Target, a diguanylate cyclase from an unclassified Pseudoalteromonas (possibly a single domain of it): MSLIYWDIDNYKKINNDYGHANGDLVLIKAVKRVYNGINTNDLFGRICGEEFVILATSGSEEEAKAIPVQLRLALANNPFRLNEQSINVTASFGVINIQCNKQCYKSS

Starting binder, a nanobody of 113 residues: EVQLVESGGGVVQPGGSLRLSCVASRIIIDDRVMAWYRQTPGNQRDWLATIFRQDPPVYADSVKGRFTVSRDNAKNTVYLQMNSLRPEDTALYYCRDNYDSYWGQGTLVTVSS

Structure prediction before any mutation:
């Protein structure tokens, strides 16, 4: 069983540049896109603010290495539509066997 | 007994094209994330492309622009269209369900002049 830790890159800058309301929309839309990119039996959780975990319940070692790459590209390759703007958003993904920690920050 | 059957492999010249098919049985693929991998002797399987349920597919850099993944849910089939093939694309190609550990037997693609 693998844990995939991920967080939105530069979320403070997104809030500063576009406001917290749009930052919240980015968060919601990023979560939906990642959720649609995993299988229905994988467990999805929020640690805090912009930090999340996925519990991958099955798959090979090759799949465990490739899933973070696939999800990162799903976010990076398709900009987010916010009202009349398109915002490019990226996220950082890591595979960890246990750790879901780190202090969470909801604002800059 | 879930099975994934890849087909469409063969021998092709550099610059040529092939279309691979992956027919699934005992599962319905329309609500699944499906992927293509390839393997050369002595190496791990390399990820190539993933087709999501609703979002646009994603590709490894080595094949982006040359390979296109698609699905036909009515036929329970995933496709890999391979264009501008190169000798380094010679490999055994696998389809898989990212949800489960199902691997097909693979279909061999040989690109040689």
């Amino acid at each position: 069983m693998s844990l995939i830790y991920w967080d939105i890159d530069n979320y403070k800058k997104i809030n500063n540049d576009y406001g917290h309301a749009n930052g919240d929309l980015v968060l919601i839309k990023a979560v939906k896109r990642v959720y649609n990119g995993i299988n229905t039996n994988d467990l999805f959780g929020r640690i805090c603010g912009e930090e999340f975990v996925i519990l991958a319940t099955s798959g090979s070692e090759e799949e465990a290495k490739a899933i973070p790459v696939q999800l990162r590209l799903a976010l990076a390759n398709n900009p987010f539509r916010l009202n009349e703007q398109s915002i490019n958003v990226t996220a950082s993904f890591g595979v960890i066997n246990i750790q879901c920690n780190k202090q969470c920050y909801k604002s800059s | 007994e879930v099975q994934l059957v890849e087909s469409g492999g063969g021998v092709v010249q550099p610059g040529g094209s092939l279309r691979l098919s992956c027919v699934a049985s005992r599962i319905i693929i329309d609500d699944r994330v499906m992927a293509w991998y390839r393997q050369t002797p002595g190496n791990q399987r390399d990820w190539l492309a993933t087709i999501f349920r609703q979002d646009p597919p994603v590709y490894a850099d080595s094949v982006k622009g040359r390979f296109t993944v698609s699905r036909d849910n009515a036929k329970n089939t995933v496709y890999l269209q391979m264009n501008s093939l190169r000798p380094e694309d010679t490999a055994l190609y696998y389809c898989r369900d990212n949800y489960d550990s199902y691997w097909g037997q693979g279909t061999l693609v040989t690109v040689s002049s």

The site on the target is mostly helical. One part spans K32 to G37 and runs into a loop at I38, N39 and T40, while another includes E63 and the stretch from Q70 to N78. Residues are numbered sequentially along each chain, without an antibody numbering scheme. All structures and binding effects described here are inferred by computation, not observed in experiments. Each step edits the current lead, initially the starting nanobody, and is compared with it.

## Step 1: Position 33

The first edit is V to I at position 33, in CDR1. The valine rests against target G37, and its backbone hydrogen-bonds to target N39.

The edit is predicted to be harmful and is dropped. The variant cannot be placed reliably on the target, so it is unclear why one extra carbon matters here.

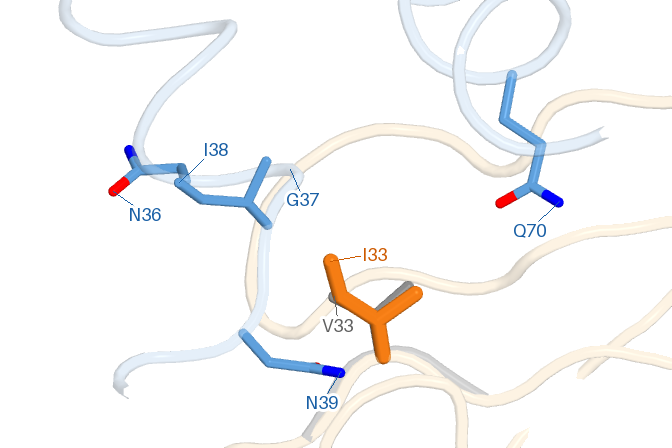
V to I at binder position 33, overlaid on the lead's pose near target G37, I38 and N39, with the old side chain gray, the new one orange and target residues blue. Each close-up shows one of several predicted models, with close polar atoms joined by dashes; the text goes by what most predictions agree on, which may be fewer bonds.

## Step 2: Position 32

Next door in CDR1, the edit is R to H at position 32. The arginine only grazes target N39.

This is predicted to be harmless, but brings no gain, so the current lead stays. The histidine makes no consistent contact, and binder V58 loses its packing against target Q70. Position 32 probably contributes little directly.

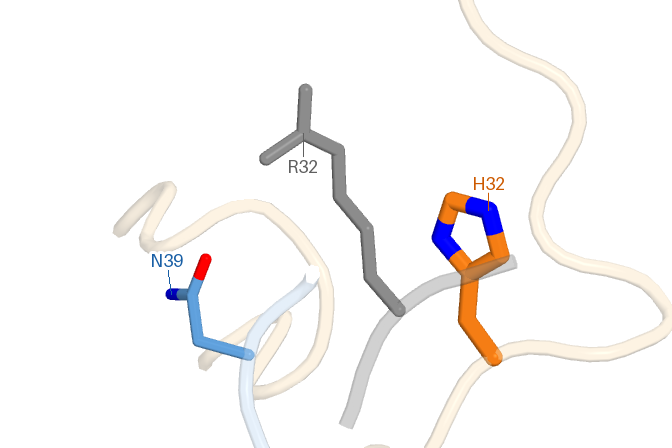
R to H at binder position 32, beside target N39.

## Step 3: Positions 32 and 55

Two edits come together: R to L at position 32 and D to E at position 55, in CDR2. The arginine brushes target N39, and the aspartate brushes target R33.

Predicted binding is weaker, and neither edit is kept. No dependable binding mode emerges. One edit replaces a charge with a hydrophobic group and the other lengthens an acid, but their effects cannot be separated.

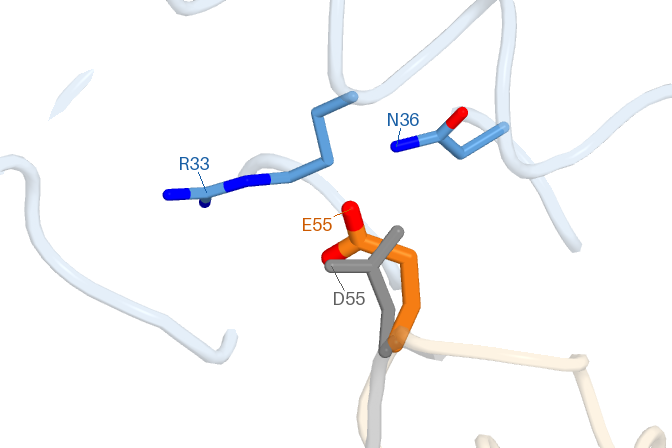
D to E at binder position 55, overlaid on the lead's pose near target R33 and N36.

## Step 4: Positions 96 and 101

In CDR3, the edits are R to N at position 96 and S to G at position 101. The arginine lies against target E63 and forms a salt bridge with it, while the serine has no stable contact.

The pair is inferior by the score and is discarded, with its placement on the target uncertain. A short, neutral asparagine cannot form the salt bridge, which is a plausible cause, although the glycine may also matter.

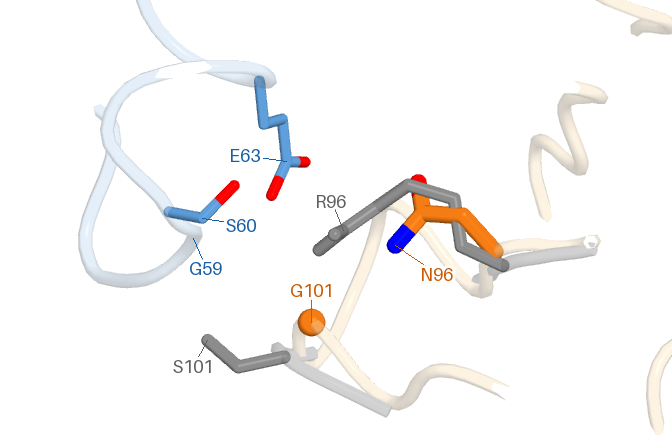
R to N at binder position 96 and S to G at position 101, overlaid on the lead's pose near target G59, S60 and E63.

## Step 5: Position 58

The edit is V to A at position 58, in CDR2, where the valine packs against target Q70 and L73.

Predicted binding weakens, so the valine stays. The model gives no trustworthy pose, but alanine is likely too small to cover the hydrophobic surface of target L73.

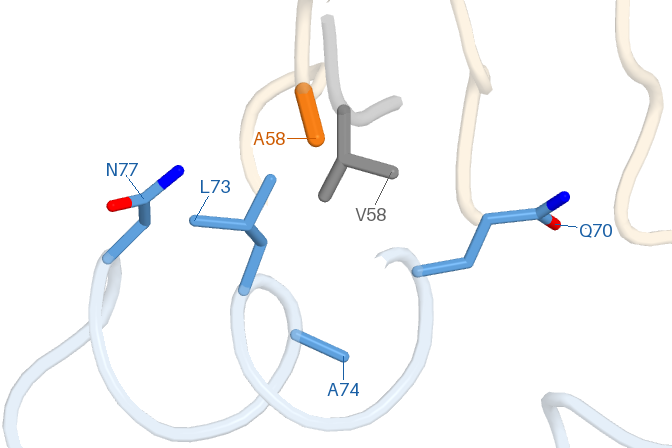
V to A at binder position 58, near target Q70, L73, A74 and N77.

## Step 6: Position 52

Also in CDR2, the edit is F to N at position 52. The ring bridges both parts of the site, touching target G37, Q70 and A74.

This edit is predicted to be harmful and is not retained. The variant has no well-defined pose. Glycine and alanine leave room for a broad ring to lie close to the helices, and a small polar amide probably cannot fill that space.

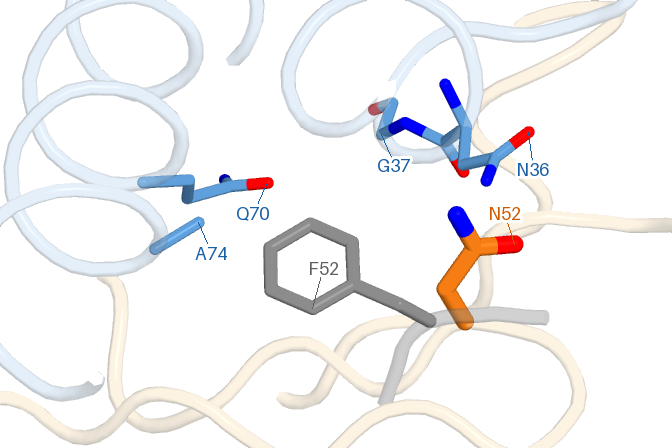
F to N at binder position 52, overlaid on the lead's pose near target G37, Q70 and A74.

## Step 7: Position 99

The edit is Y to R at position 99, in CDR3. The tyrosine leans on target N39.

Predicted binding is stronger, and this variant becomes the current lead. The arginine hydrogen-bonds to the backbone of target I38, packs against target T40 and forms a backbone-to-backbone hydrogen bond with it. A long, flexible hydrogen-bond donor seems well suited to the exposed backbone of this loop.

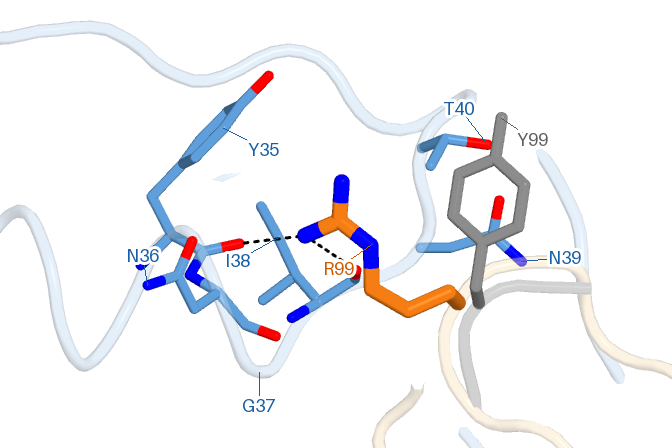
Y to R at binder position 99, with the old binder overlaid on the new pose near target I38, N39 and T40.

## Step 8: Position 99

Now the edit is R to I at position 99, replacing the arginine that engages target I38 and T40.

The variant is far inferior by the score, so the arginine remains. No convincing pose is found. Isoleucine is shorter and its side chain cannot donate hydrogen bonds, which probably makes it a poor partner for the loop.

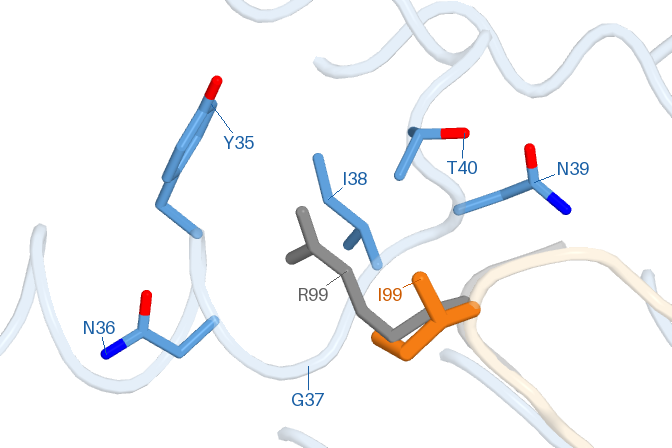
R to I at binder position 99, beside target I38, N39 and T40.

## Step 9: Positions 99 and 101

The edits are R to Y at position 99, restoring the original residue, and S to D at position 101. In the current lead, the arginine holds target I38 and T40, and the serine now hydrogen-bonds to target N39 and E63.

Predicted binding is much weaker, and both edits are dropped. The pose is unresolved. Undoing step 7 presumably costs something, and an aspartate could be repelled by target E63, but the share of each is unknown.

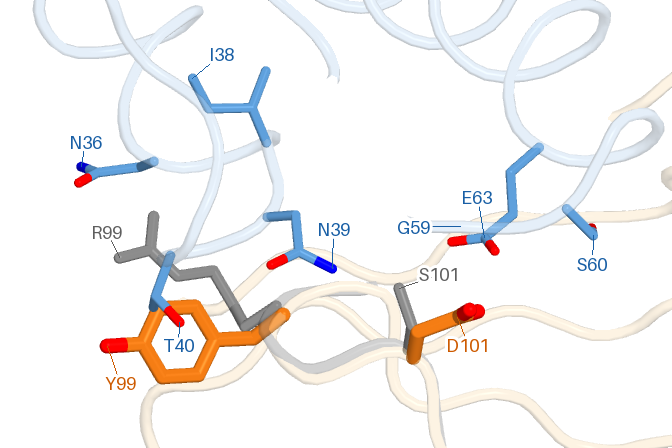
R to Y at binder position 99 and S to D at position 101, overlaid on the lead's pose near target N39, T40 and E63.

## Step 10: Positions 33 and 56

This step combines V to I at position 33 with P to Q at position 56, in CDR2. In the current lead, the valine only skims target N36 and G37, and the proline packs against target N78.

The combination is predicted to be helpful, and both edits join the current lead. The pose shifts: binder I33 packs against target G37 and I38, and binder Q56 against target R33. Binder F52 gains target N36 and L71, and binder R53 gains packing on target Y35. Some contacts disappear, including the hydrogen bond from binder N98 to target Q70.

A closer fit around target residues 35 to 38 may explain the gain, but neither edit can be credited alone. The same isoleucine was predicted to be harmful in step 1, so its effect may depend on the surrounding sequence and pose.

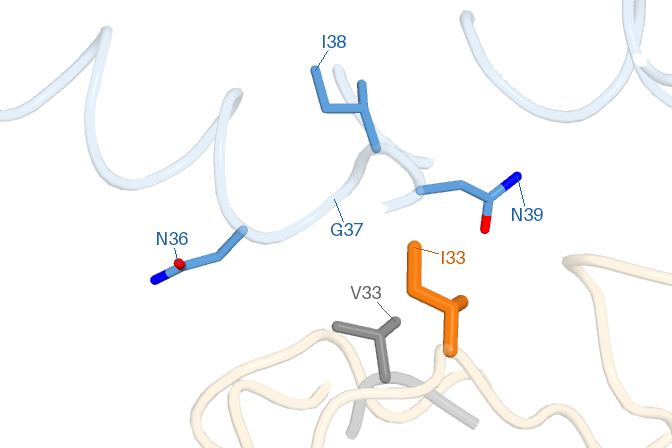
V to I at binder position 33, near target N36, G37, I38 and N39.

## Step 11: Position 52

The edit is F to L at position 52. The ring now touches target N36, G37, Q70, L71 and A74.

This is predicted to be very harmful, and the phenylalanine stays. Leucine keeps only the contact with target G37. Gains elsewhere, such as binder W47 packing against target A66 and V69, do not compensate. Hydrophobic character alone appears insufficient without the ring's breadth.

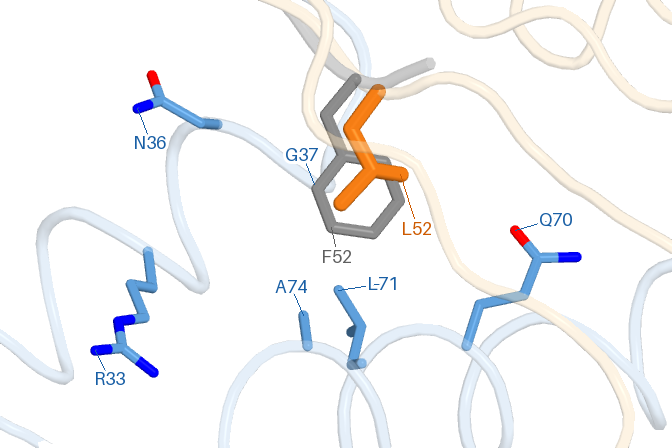
F to L at binder position 52, among target N36, G37, Q70, L71 and A74.

## Step 12: Position 52

Here the edit is F to Y at position 52, adding a hydroxyl to the ring that sits between target G37 and A74 and reaches target L71.

Predicted binding is far weaker, and the edit is rejected. With no reliable pose, the reason is tentative: the hydroxyl may not fit, or may be buried without a hydrogen-bond partner.

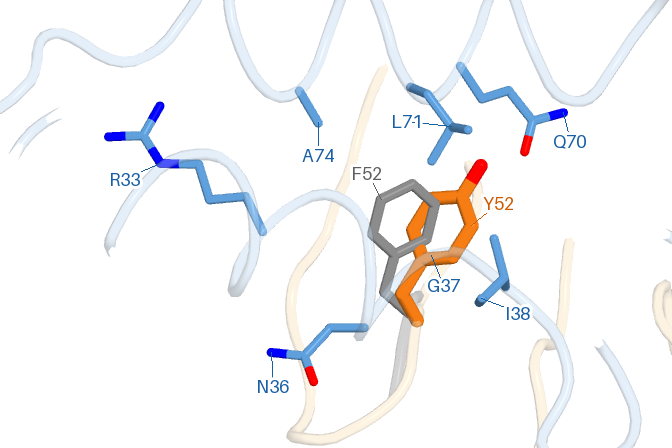
F to Y at binder position 52, overlaid on the lead's pose near target G37, Q70, L71 and A74.

## Step 13: Positions 98 and 99

The edits are N to S at position 98 and R to N at position 99. The asparagine lightly touches target N39, E63 and Q70. Since the pose shifted, the arginine packs against target N39 and hydrogen-bonds to target T40.

By the score, the pair is greatly inferior, and the current lead is unchanged. The variant finds no clear placement. Asparagine at 99 may lack the reach or charge of arginine, though the serine could contribute too.

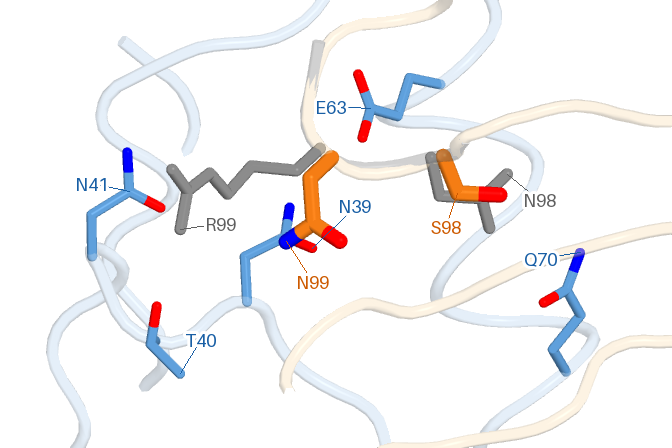
N to S at binder position 98 and R to N at position 99, overlaid on the lead's pose near target N39, T40, E63 and Q70.

## Step 14: Position 99

The edit is R to G at position 99, removing the side chain from the residue that meets target N39 and T40.

The change is predicted to be strongly harmful and is set aside. Although the pose is uncertain, this single edit suggests that backbone alone is not enough here. Glycine may also loosen CDR3.

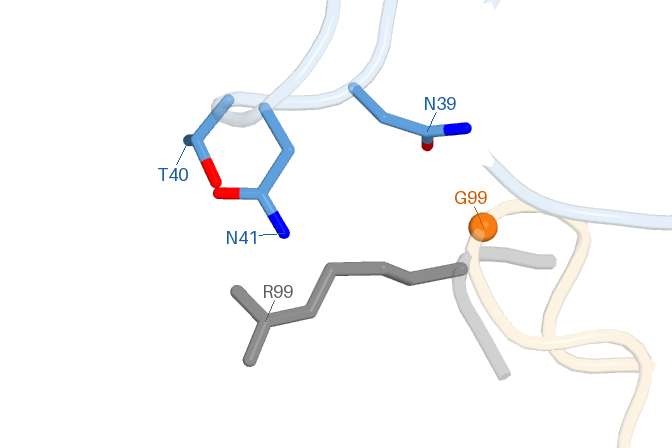
R to G at binder position 99, near target N39, T40 and N41.

## Step 15: Positions 52 and 99

The edits are F to N at position 52 and R to K at position 99. The phenylalanine spans the site from target N36 to A74, and the arginine contacts target N39 and T40.

Predicted binding is much weaker, so neither is carried forward. In a shifted pose, binder N52 touches only target Q70, with a hydrogen bond, while binder K99 hydrogen-bonds along target Y35, I38, N39 and T40. Binder W47 loses target Q70 and L73, and binder T50 loses its bond to target Q70.

New hydrogen bonds apparently do not replace the lost packing. Step 6 makes the asparagine the likelier cause, but lysine is not tested alone.

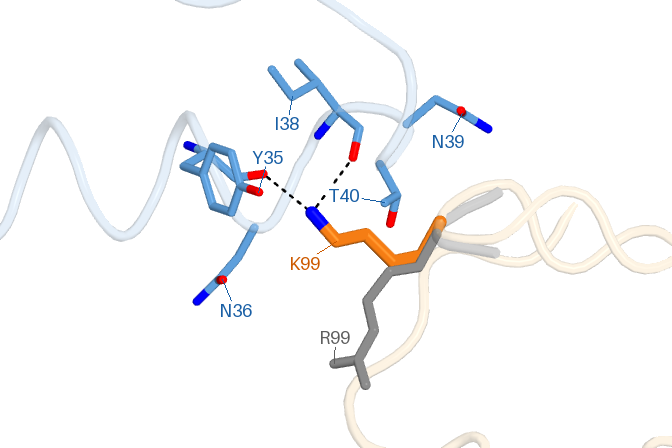
R to K at binder position 99, with the old binder overlaid on the new pose near target Y35, I38, N39 and T40.

## Step 16: Position 100

The edit is D to G at position 100, in CDR3. The aspartate has no lasting contact with the target.

The variant is superior by the score and becomes the current lead. The glycine just grazes target E63. Elsewhere, binder Q56 gains a hydrogen bond to the backbone of target R33, and binder K64 packs against target N77. Local contacts do not explain the gain, but removing a negative charge near target E63, or freeing the CDR3 backbone, might.

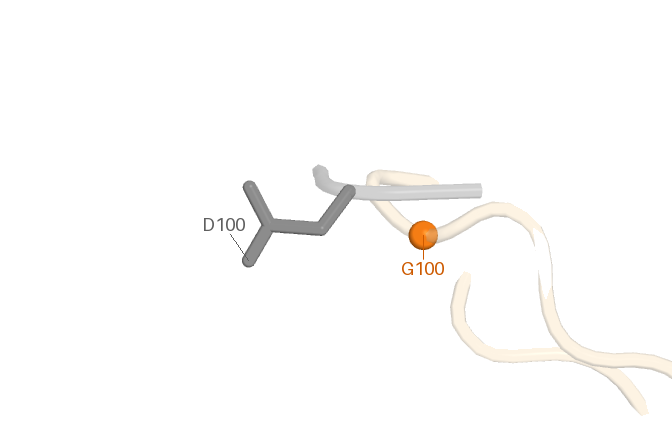
D to G at binder position 100, with no target residue close enough to be drawn.

## What this target wants

The best design overall carries I33, Q56, R99 and G100: EVQLVESGGGVVQPGGSLRLSCVASRIIIDDRIMAWYRQTPGNQRDWLATIFRQDQPVYADSVKGRFTVSRDNAKNTVYLQMNSLRPEDTALYYCRDNRGSYWGQGTLVTVSS

Its predicted binding is much stronger than that of the starting nanobody, and the modelled interface has moderate confidence.

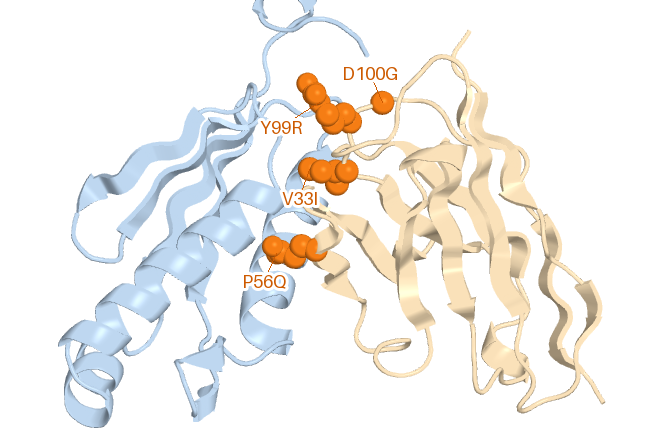
The whole final complex, with the target pale blue, the binder pale orange and side chains that differ from the start as orange spheres.

The predictions favor a packed center. Binder F52 lies across target N36, G37, Q70, L71 and A74, and smaller or more polar replacements all fare worse. Beside it, binder V58 covers target Q70, L73 and A74, and alanine appears too small there. Binder W47 and T50, never varied, add packing and a hydrogen bond around target Q70. Binder I33, favored only together with Q56, rests on target G37 and I38.

Around this center, the models favor long hydrogen-bond donors. Binder R53 and Q56 reach the target backbone between R33 and I38, and binder K64 reaches that of target N77. Arginine is the preferred residue at binder position 99, although in the final model it only packs against target N39. Binder R96 pairs with target E63, and glycine is favored over aspartate at binder position 100.

The predictions argue against shrinking the side chains at binder positions 52 and 58, adding a hydroxyl to F52, or putting isoleucine or glycine at 99. More tentatively, they favor keeping the salt bridge to target E63 and avoiding acidic residues near it.